The starting design is a 94-residue helical minibinder that lays its first two helices against 7,8-dihydroneopterin aldolase from Bacillaceae.

Target sequence: MDKIHVKGMKFYGYHGLYPEENKLGQRYIVHLTIETDLSKAGKTDHMDNSIDYGRIYEVTKEIVEGRARKLVEALAEDIASQLFHAFPTINGINVEIEKPEAPIPGQFDAVGVEIYRENPL

Starting binder: GEAERRLRKALRKAIRWFAFLLVRQSEKEKDPENKAAADDRVDTARKLYIQLVMQGQSAFDIKRKAKEEQGLFDAVDSTPEVEEAKDALVAVLQ

Computed backbone of the complex, before any changes:
Amino acid sequence: MDKIHVKGMKFYGYHGLYPEENKLGQRYIVHLTIETDLSKAGKTDHMDNSIDYGRIYEVTKEIVEGRARKLVEALAEDIASQLFHAFPTINGINVEIEKPEAPIPGQFDAVGVEIYRENPL
Amino acid sequence: GEAERRLRKALRKAIRWFAFLLVRQSEKEKDPENKAAADDRVDTARKLYIQLVMQGQSAFDIKRKAKEEQGLFDAVDSTPEVEEAKDALVAVLQ
Repeated sequence: MDKIHVKGMKFYGYHGLYPEENKLGQRYIVHLTIETDLSKAGKTDHMDNSIDYGRIYEVTKEIVEGRARKLVEALAEDIASQLFHAFPTINGINVEIEKPEAPIPGQFDAVGVEIYRENPL
Repeated sequence: GEAERRLRKALRKAIRWFAFLLVRQSEKEKDPENKAAADDRVDTARKLYIQLVMQGQSAFDIKRKAKEEQGLFDAVDSTPEVEEAKDALVAVLQ
């Protein structure tokens, strides 16, 4: 399956189970892999046959910077769901969310989740 | 460069963890004046973190700003956790 990548989107959000996270906030890094047929866009060199990276970014931004969720799992589900609604031609979406500064006293680059969803239609 | 990237990695974690524990300490403070001072430290640490990770300021600039912020390291109700996080941040600022 052909893929569109939008990697390393950085947002500031207030998600989390700790009240301190909800007050202080932290950065979130979102990586998307979007499965869709790119053959028509590639053969025609016409944007109407592809998906605008800017619109993908805007949909993701509104969710991550919107209302706080308790779990990044819920955040990832919402991103996938809204992208399917905005772009019905998407066949599948991989969503990875990183919390590089999660409130865990240890040495790590990040914690997070990765989910894959197929278009429910 | 590499030196800036290493400093950035150390600063983002140290500032964020210290800020997290400052919020926790501030929530326990009962004296209104002491709480206001603690909240000012939280705001300072949060601002430095955002400048570093969201606004693209260099790690060297953030290090300098952190060292210049009077009161950021004042004790308000020093738990062992806050002191440890403070010491780790101070070590990064050396």

From binder helix 1, Ala19, Phe20 and Val23 gather around target Leu24, while Arg12, Arg24 and Glu27 form salt bridges with target Glu101, Glu20 and Lys23, respectively. From helix 2, Tyr49, Ile50 and Met54 rest on target Tyr12. None of these binders has been made or tested, so every structure and binding effect is a prediction.

Each mutant is compared with the parent, the best design so far.

## Mutant 1

K13H+A19L+R24W+Y49T is predicted to be a large setback. No reliable pose emerges. In the parent, binder Ala19 touches target Leu24, Arg24 pairs with target Glu20, and Tyr49 hydrogen-bonds to target Glu101. Crowding or lost polar contacts could be responsible, but the mutations cannot be separated.

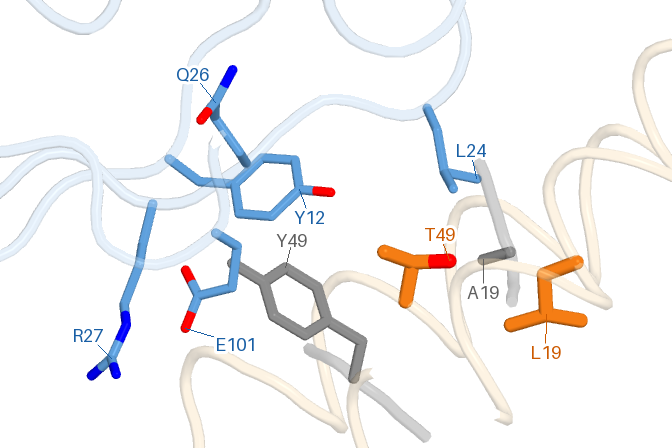
Y49T and A19L near target Tyr12, Leu24 and Glu101, with old side chains gray, new ones orange and target residues blue. Only one of the repeated predictions is pictured each time, with dashes for its possible hydrogen bonds; the text counts only contacts that most of the models share.

## Mutant 2

The computed call for R24Y is a loss. Binder Arg24 packs and pairs with target Glu20, whereas tyrosine finds no lasting partner. A new hydrogen bond from binder Ser26 to target Lys23 apparently cannot replace the salt bridge.

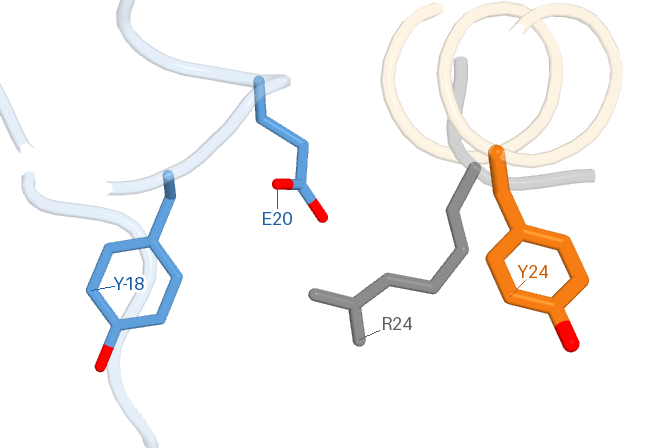
R24Y beside target Tyr18 and Glu20.

## Mutant 3

With W17R+R46Q+K65E+E83Q, predicted binding about equals the parent's. Only binder position 46 touches the target: glutamine keeps arginine's packing on target Leu24 and adds hydrogen bonds to the backbone there. Binder Glu27, however, loses its salt bridge to target Lys23, so gains and losses may cancel.

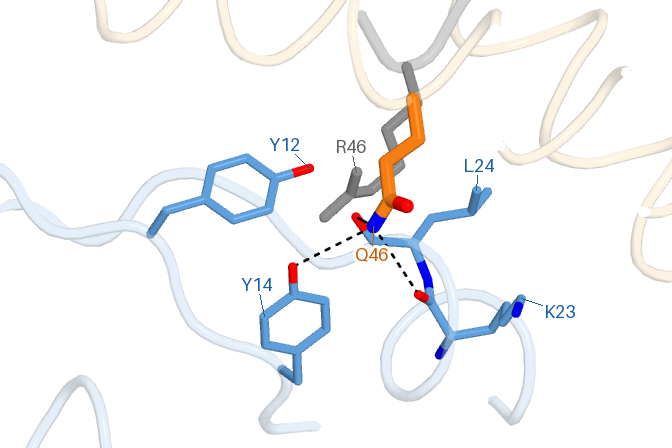
R46Q near target Lys23 and Leu24.

## Mutant 4

According to the model, W17I leaves binding essentially unaffected. Neither side chain holds a steady target contact, and binder Val23 slips off target Leu24 at no evident cost.

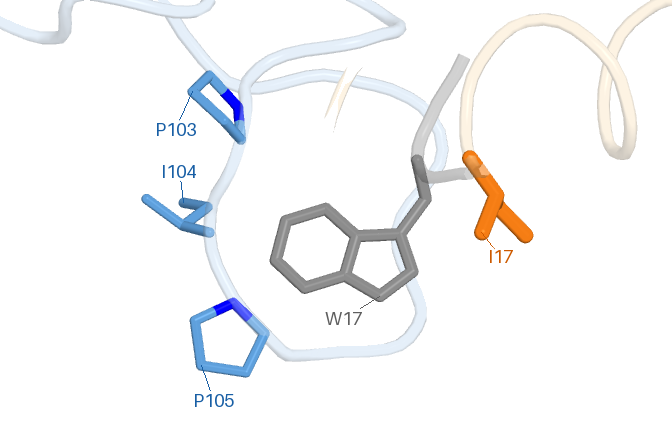
W17I near target Pro103, Ile104 and Pro105.

## Mutant 5

The expected effect of F20A is neutral. The binder's phenylalanine spans target Glu20, Leu24 and Pro103, while alanine reaches only Glu20. The contacts do not explain why so much packing is dispensable.

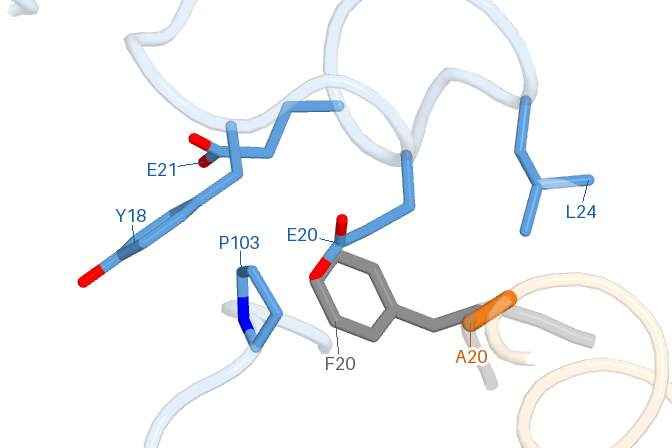
F20A among target Glu20, Leu24 and Pro103.

## Mutant 6

If V23T is introduced, the predicted verdict is no change. Threonine, similar in shape to valine, still packs on target Glu20 and Leu24, though not Lys23. This position seems to tolerate a hydroxyl.

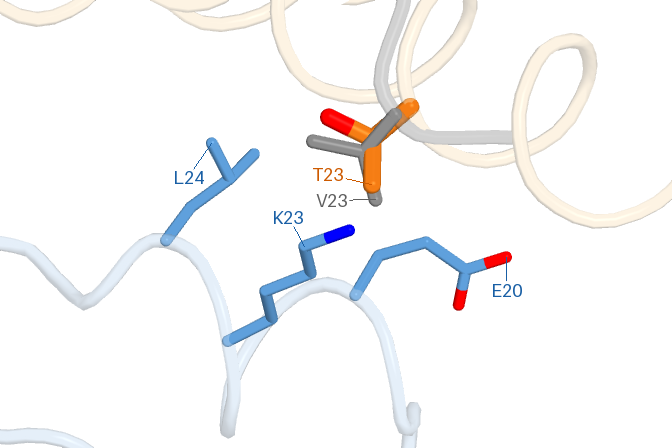
V23T beside target Glu20, Lys23 and Leu24.

## Mutant 7

W17M+I50M+K65Q is a predicted improvement and becomes the parent. Binder Met50 packs on target Tyr12 as isoleucine did, while positions 17 and 65 make no steady contact. Binder Val53 now also reaches target Tyr12, and Tyr49 trades its hydrogen bond to target Glu101 for packing on Leu24. Better nonpolar packing may help, but no single mutation can be credited.

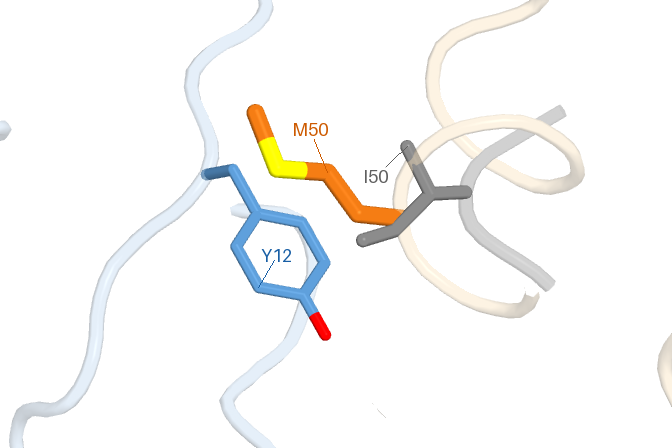
I50M against target Tyr12.

## Mutant 8

The modelled binding call for E27S is a loss. Binder Glu27 lies against target Pro19 and pairs with target Lys23. Serine, short and uncharged, does neither, and the pose shifts. In this parent, the salt bridge probably helps position helix 1.

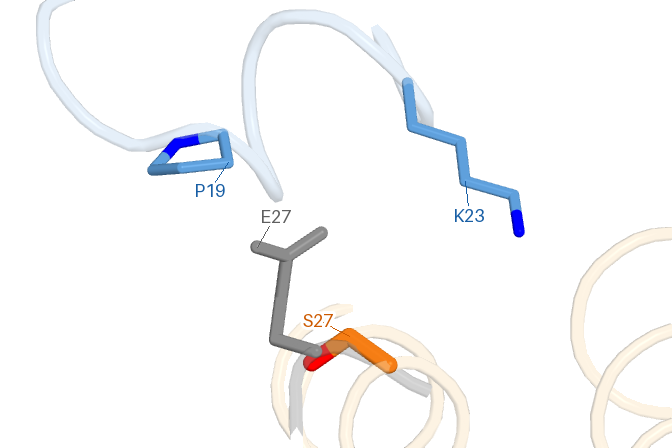
E27S near target Pro19 and Lys23.

## Mutant 9

With A19I+R46P+Y49L, predicted binding comes out far weaker. The model cannot place this mutant with confidence. All three original side chains touch target Leu24, and binder Arg46 also hydrogen-bonds to target Tyr14. Proline may disrupt helix 2, though its effect is not isolated.

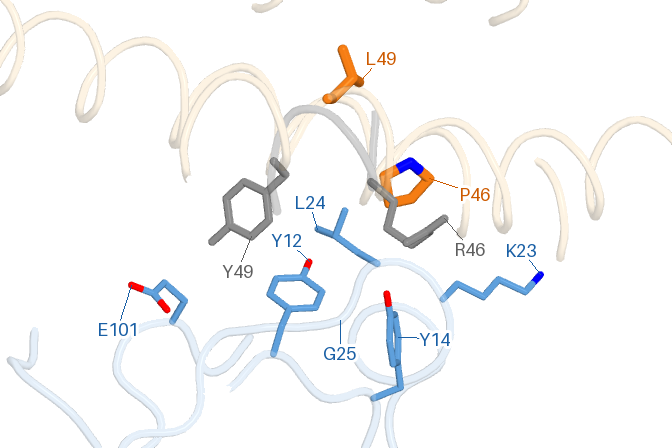
R46P and Y49L, with the mutant laid onto the parent's pose, near target Tyr12, Tyr14 and Leu24.

## Mutant 10

According to the model, R12K+A45L+R46W greatly decreases binding. Binder Lys12 lacks arginine's salt bridge to target Glu101 yet stays near the positive target Arg27. Binder Trp46 keeps the packing on target Leu24 but loses Tyr14, and Leu45 gives up alanine's glancing contact with Leu24. Lost polar contacts and added bulk are both plausible causes.

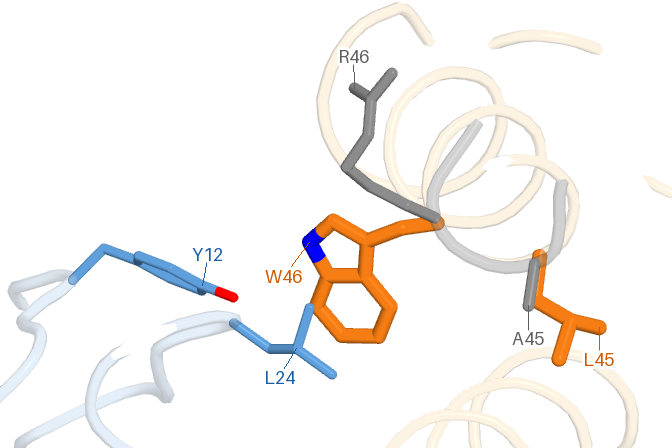
R46W and A45L near target Tyr12 and Leu24, with the parent laid onto the mutant's pose.

## Mutant 11

The expected effect of R46Q is favorable, making this the parent. Binder Gln46 leaves target Tyr14, hydrogen-bonds to target Tyr12 and the Leu24 backbone, and still packs on Leu24. The pose shifts, and binder Lys9 pairs with target Asp109. A compact amide, able to donate and accept hydrogen bonds, seems to suit this spot. In mutant 3, the other mutations or the different parent may have hidden that benefit.

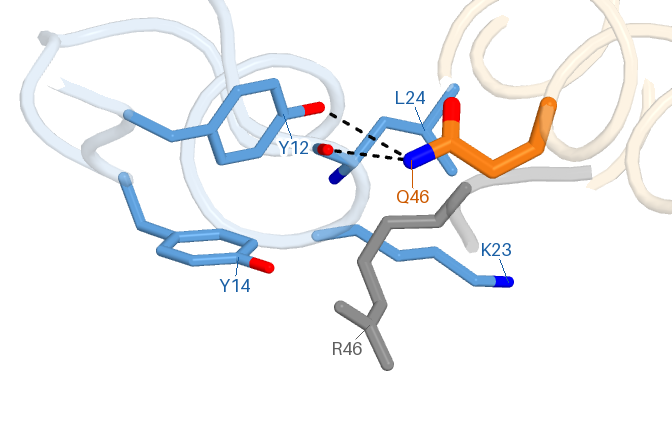
R46Q among target Tyr12, Tyr14 and Leu24.

## Mutant 12

If M17W+R41A+D61E is introduced, the predicted verdict is impairment. Binder Met17 now packs on target Pro103 and Ile104, while tryptophan takes Pro103 and Pro105. Binder Phe20 moves from target Glu21, Leu24 and Gln26 to Tyr18. Positions 41 and 61 stay clear of the target, and the contacts leave the cause uncertain.

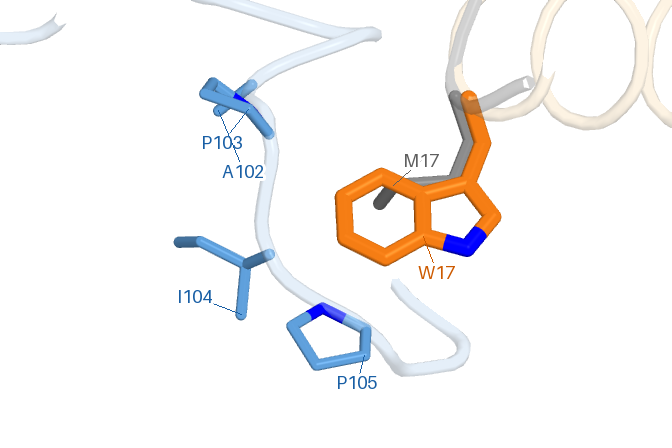
M17W beside target Pro103, Ile104 and Pro105.

## Mutant 13

R12A+M17R+T44I+S58D is predicted to be a neutral change. Binder Ala12 touches target Glu101 without a salt bridge, but also removes a positive charge beside target Arg27, perhaps an even trade. Binder Arg17 moves to target Pro105, and positions 44 and 58 make no steady contact. Phe20 rearranges as in mutant 12, so that movement alone is unlikely to explain the earlier loss.

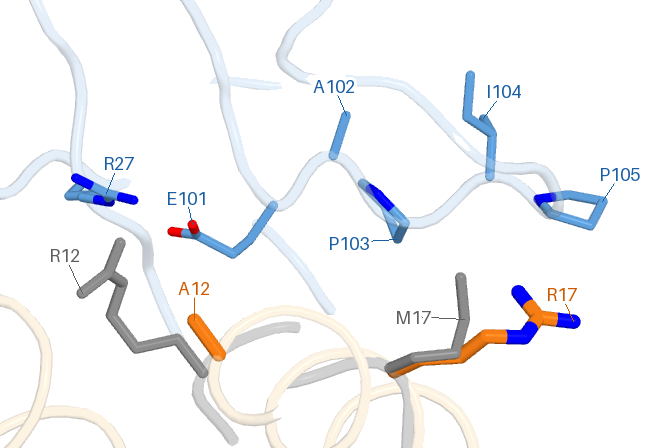
M17R and R12A near target Arg27, Glu101 and Pro105.

## Mutant 14

The computed call for R16Y is no change. Tyrosine keeps arginine's packing on target Leu24 and Glu101 and its hydrogen bond to the Gly25 backbone. It gives up a hydrogen bond to target Tyr12 but lays its ring against Gly25 and Gln26, apparently a fair exchange.

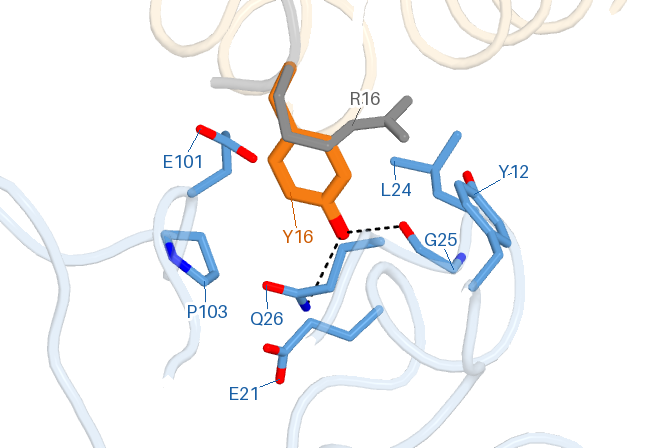
R16Y among target Tyr12, Leu24, Gly25, Gln26 and Glu101.

## Mutant 15

With R16Y+E27S+R41S+M50I, predicted binding comes out stronger, and this mutant becomes the parent. Binder Tyr16 sits much as in mutant 14 but also hydrogen-bonds to target Gln26. Ile50 keeps methionine's contact with target Tyr12, and position 41 remains out of contact. Binder Glu27 has no steady partner in the preceding parent, which may explain why serine is tolerated here, unlike in mutant 8. Since R16Y alone is neutral, the gain belongs to the combination.

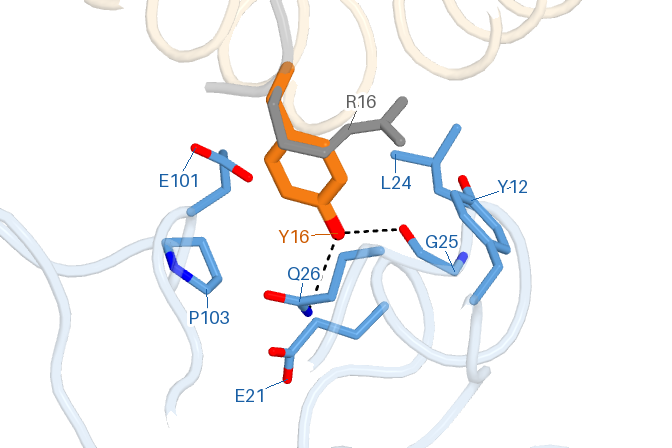
R16Y near target Leu24, Gly25, Gln26 and Glu101.

## Mutant 16

According to the model, R12E leaves binding about the same. Binder Arg12 pairs with target Glu101 while close to the like charge of target Arg27. Glutamate reverses those roles, so either charge probably meets both attraction and repulsion.

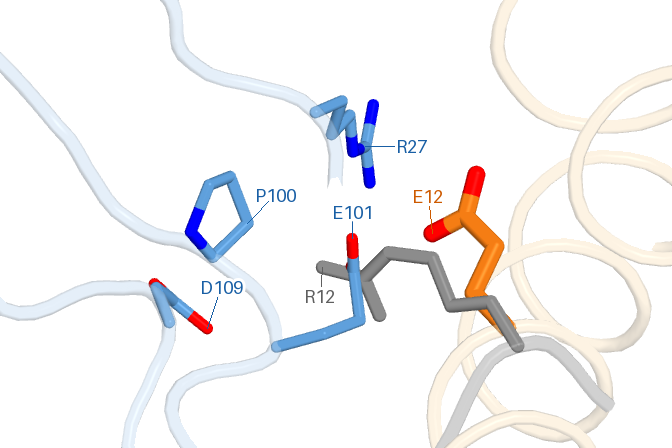
R12E near target Arg27 and Glu101.

## Mutant 17

The expected effect of E33G is neutral. Binder position 33 has no steady target contact either way, and glycine's tendency to loosen helices carries no visible penalty.

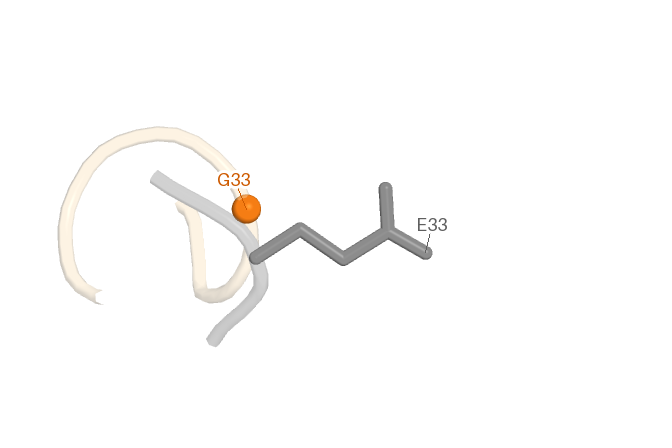
E33G, with no target residue close enough to draw.

## What the target wants

The best design is mutant 15, which differs from the start by R16Y+W17M+E27S+R41S+R46Q+K65Q. Its interface is modelled with confidence, and its predicted binding is far better than the start's.

Final binder: GEAERRLRKALRKAIYMFAFLLVRQSSKEKDPENKAAADDSVDTAQKLYIQLVMQGQSAFDIKRQAKEEQGLFDAVDSTPEVEEAKDALVAVLQ

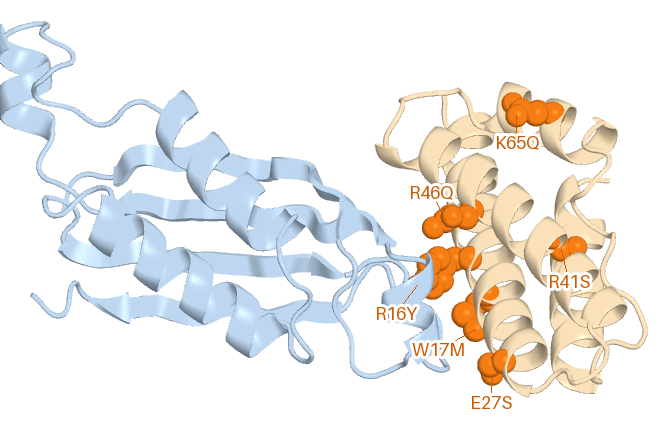
The final complex, with the target pale blue, the binder pale orange and side chains that differ from the start as orange spheres.

The predictions favor a binder that covers target Leu24 and Tyr12 while hydrogen-bonding to the exposed backbone nearby. Around Leu24, that means glutamine at binder position 46, the only mutation to help on its own, with tyrosine or arginine at 16 and a small alanine at 19. Over Tyr12 and its neighbors, the best design uses binder Tyr49 and the nonpolar Ile50, Val53 and Met54. Binder Met17 rests on target Pro103.

Among charges, the predictions favor keeping binder Arg24 opposite target Glu20, and Lys9 supplies another pair with target Asp109. Binder Glu27 appears to matter only in poses where it reaches target Lys23. Position 12 accepts either charge, while 20 and 23 tolerate alanine and threonine, respectively, in the starting design.

Avoid tyrosine at binder position 24. Be wary also of enlarging Ala19, shrinking Tyr49, or putting proline or tryptophan at 46: each appears in a large predicted loss, though always alongside other mutations.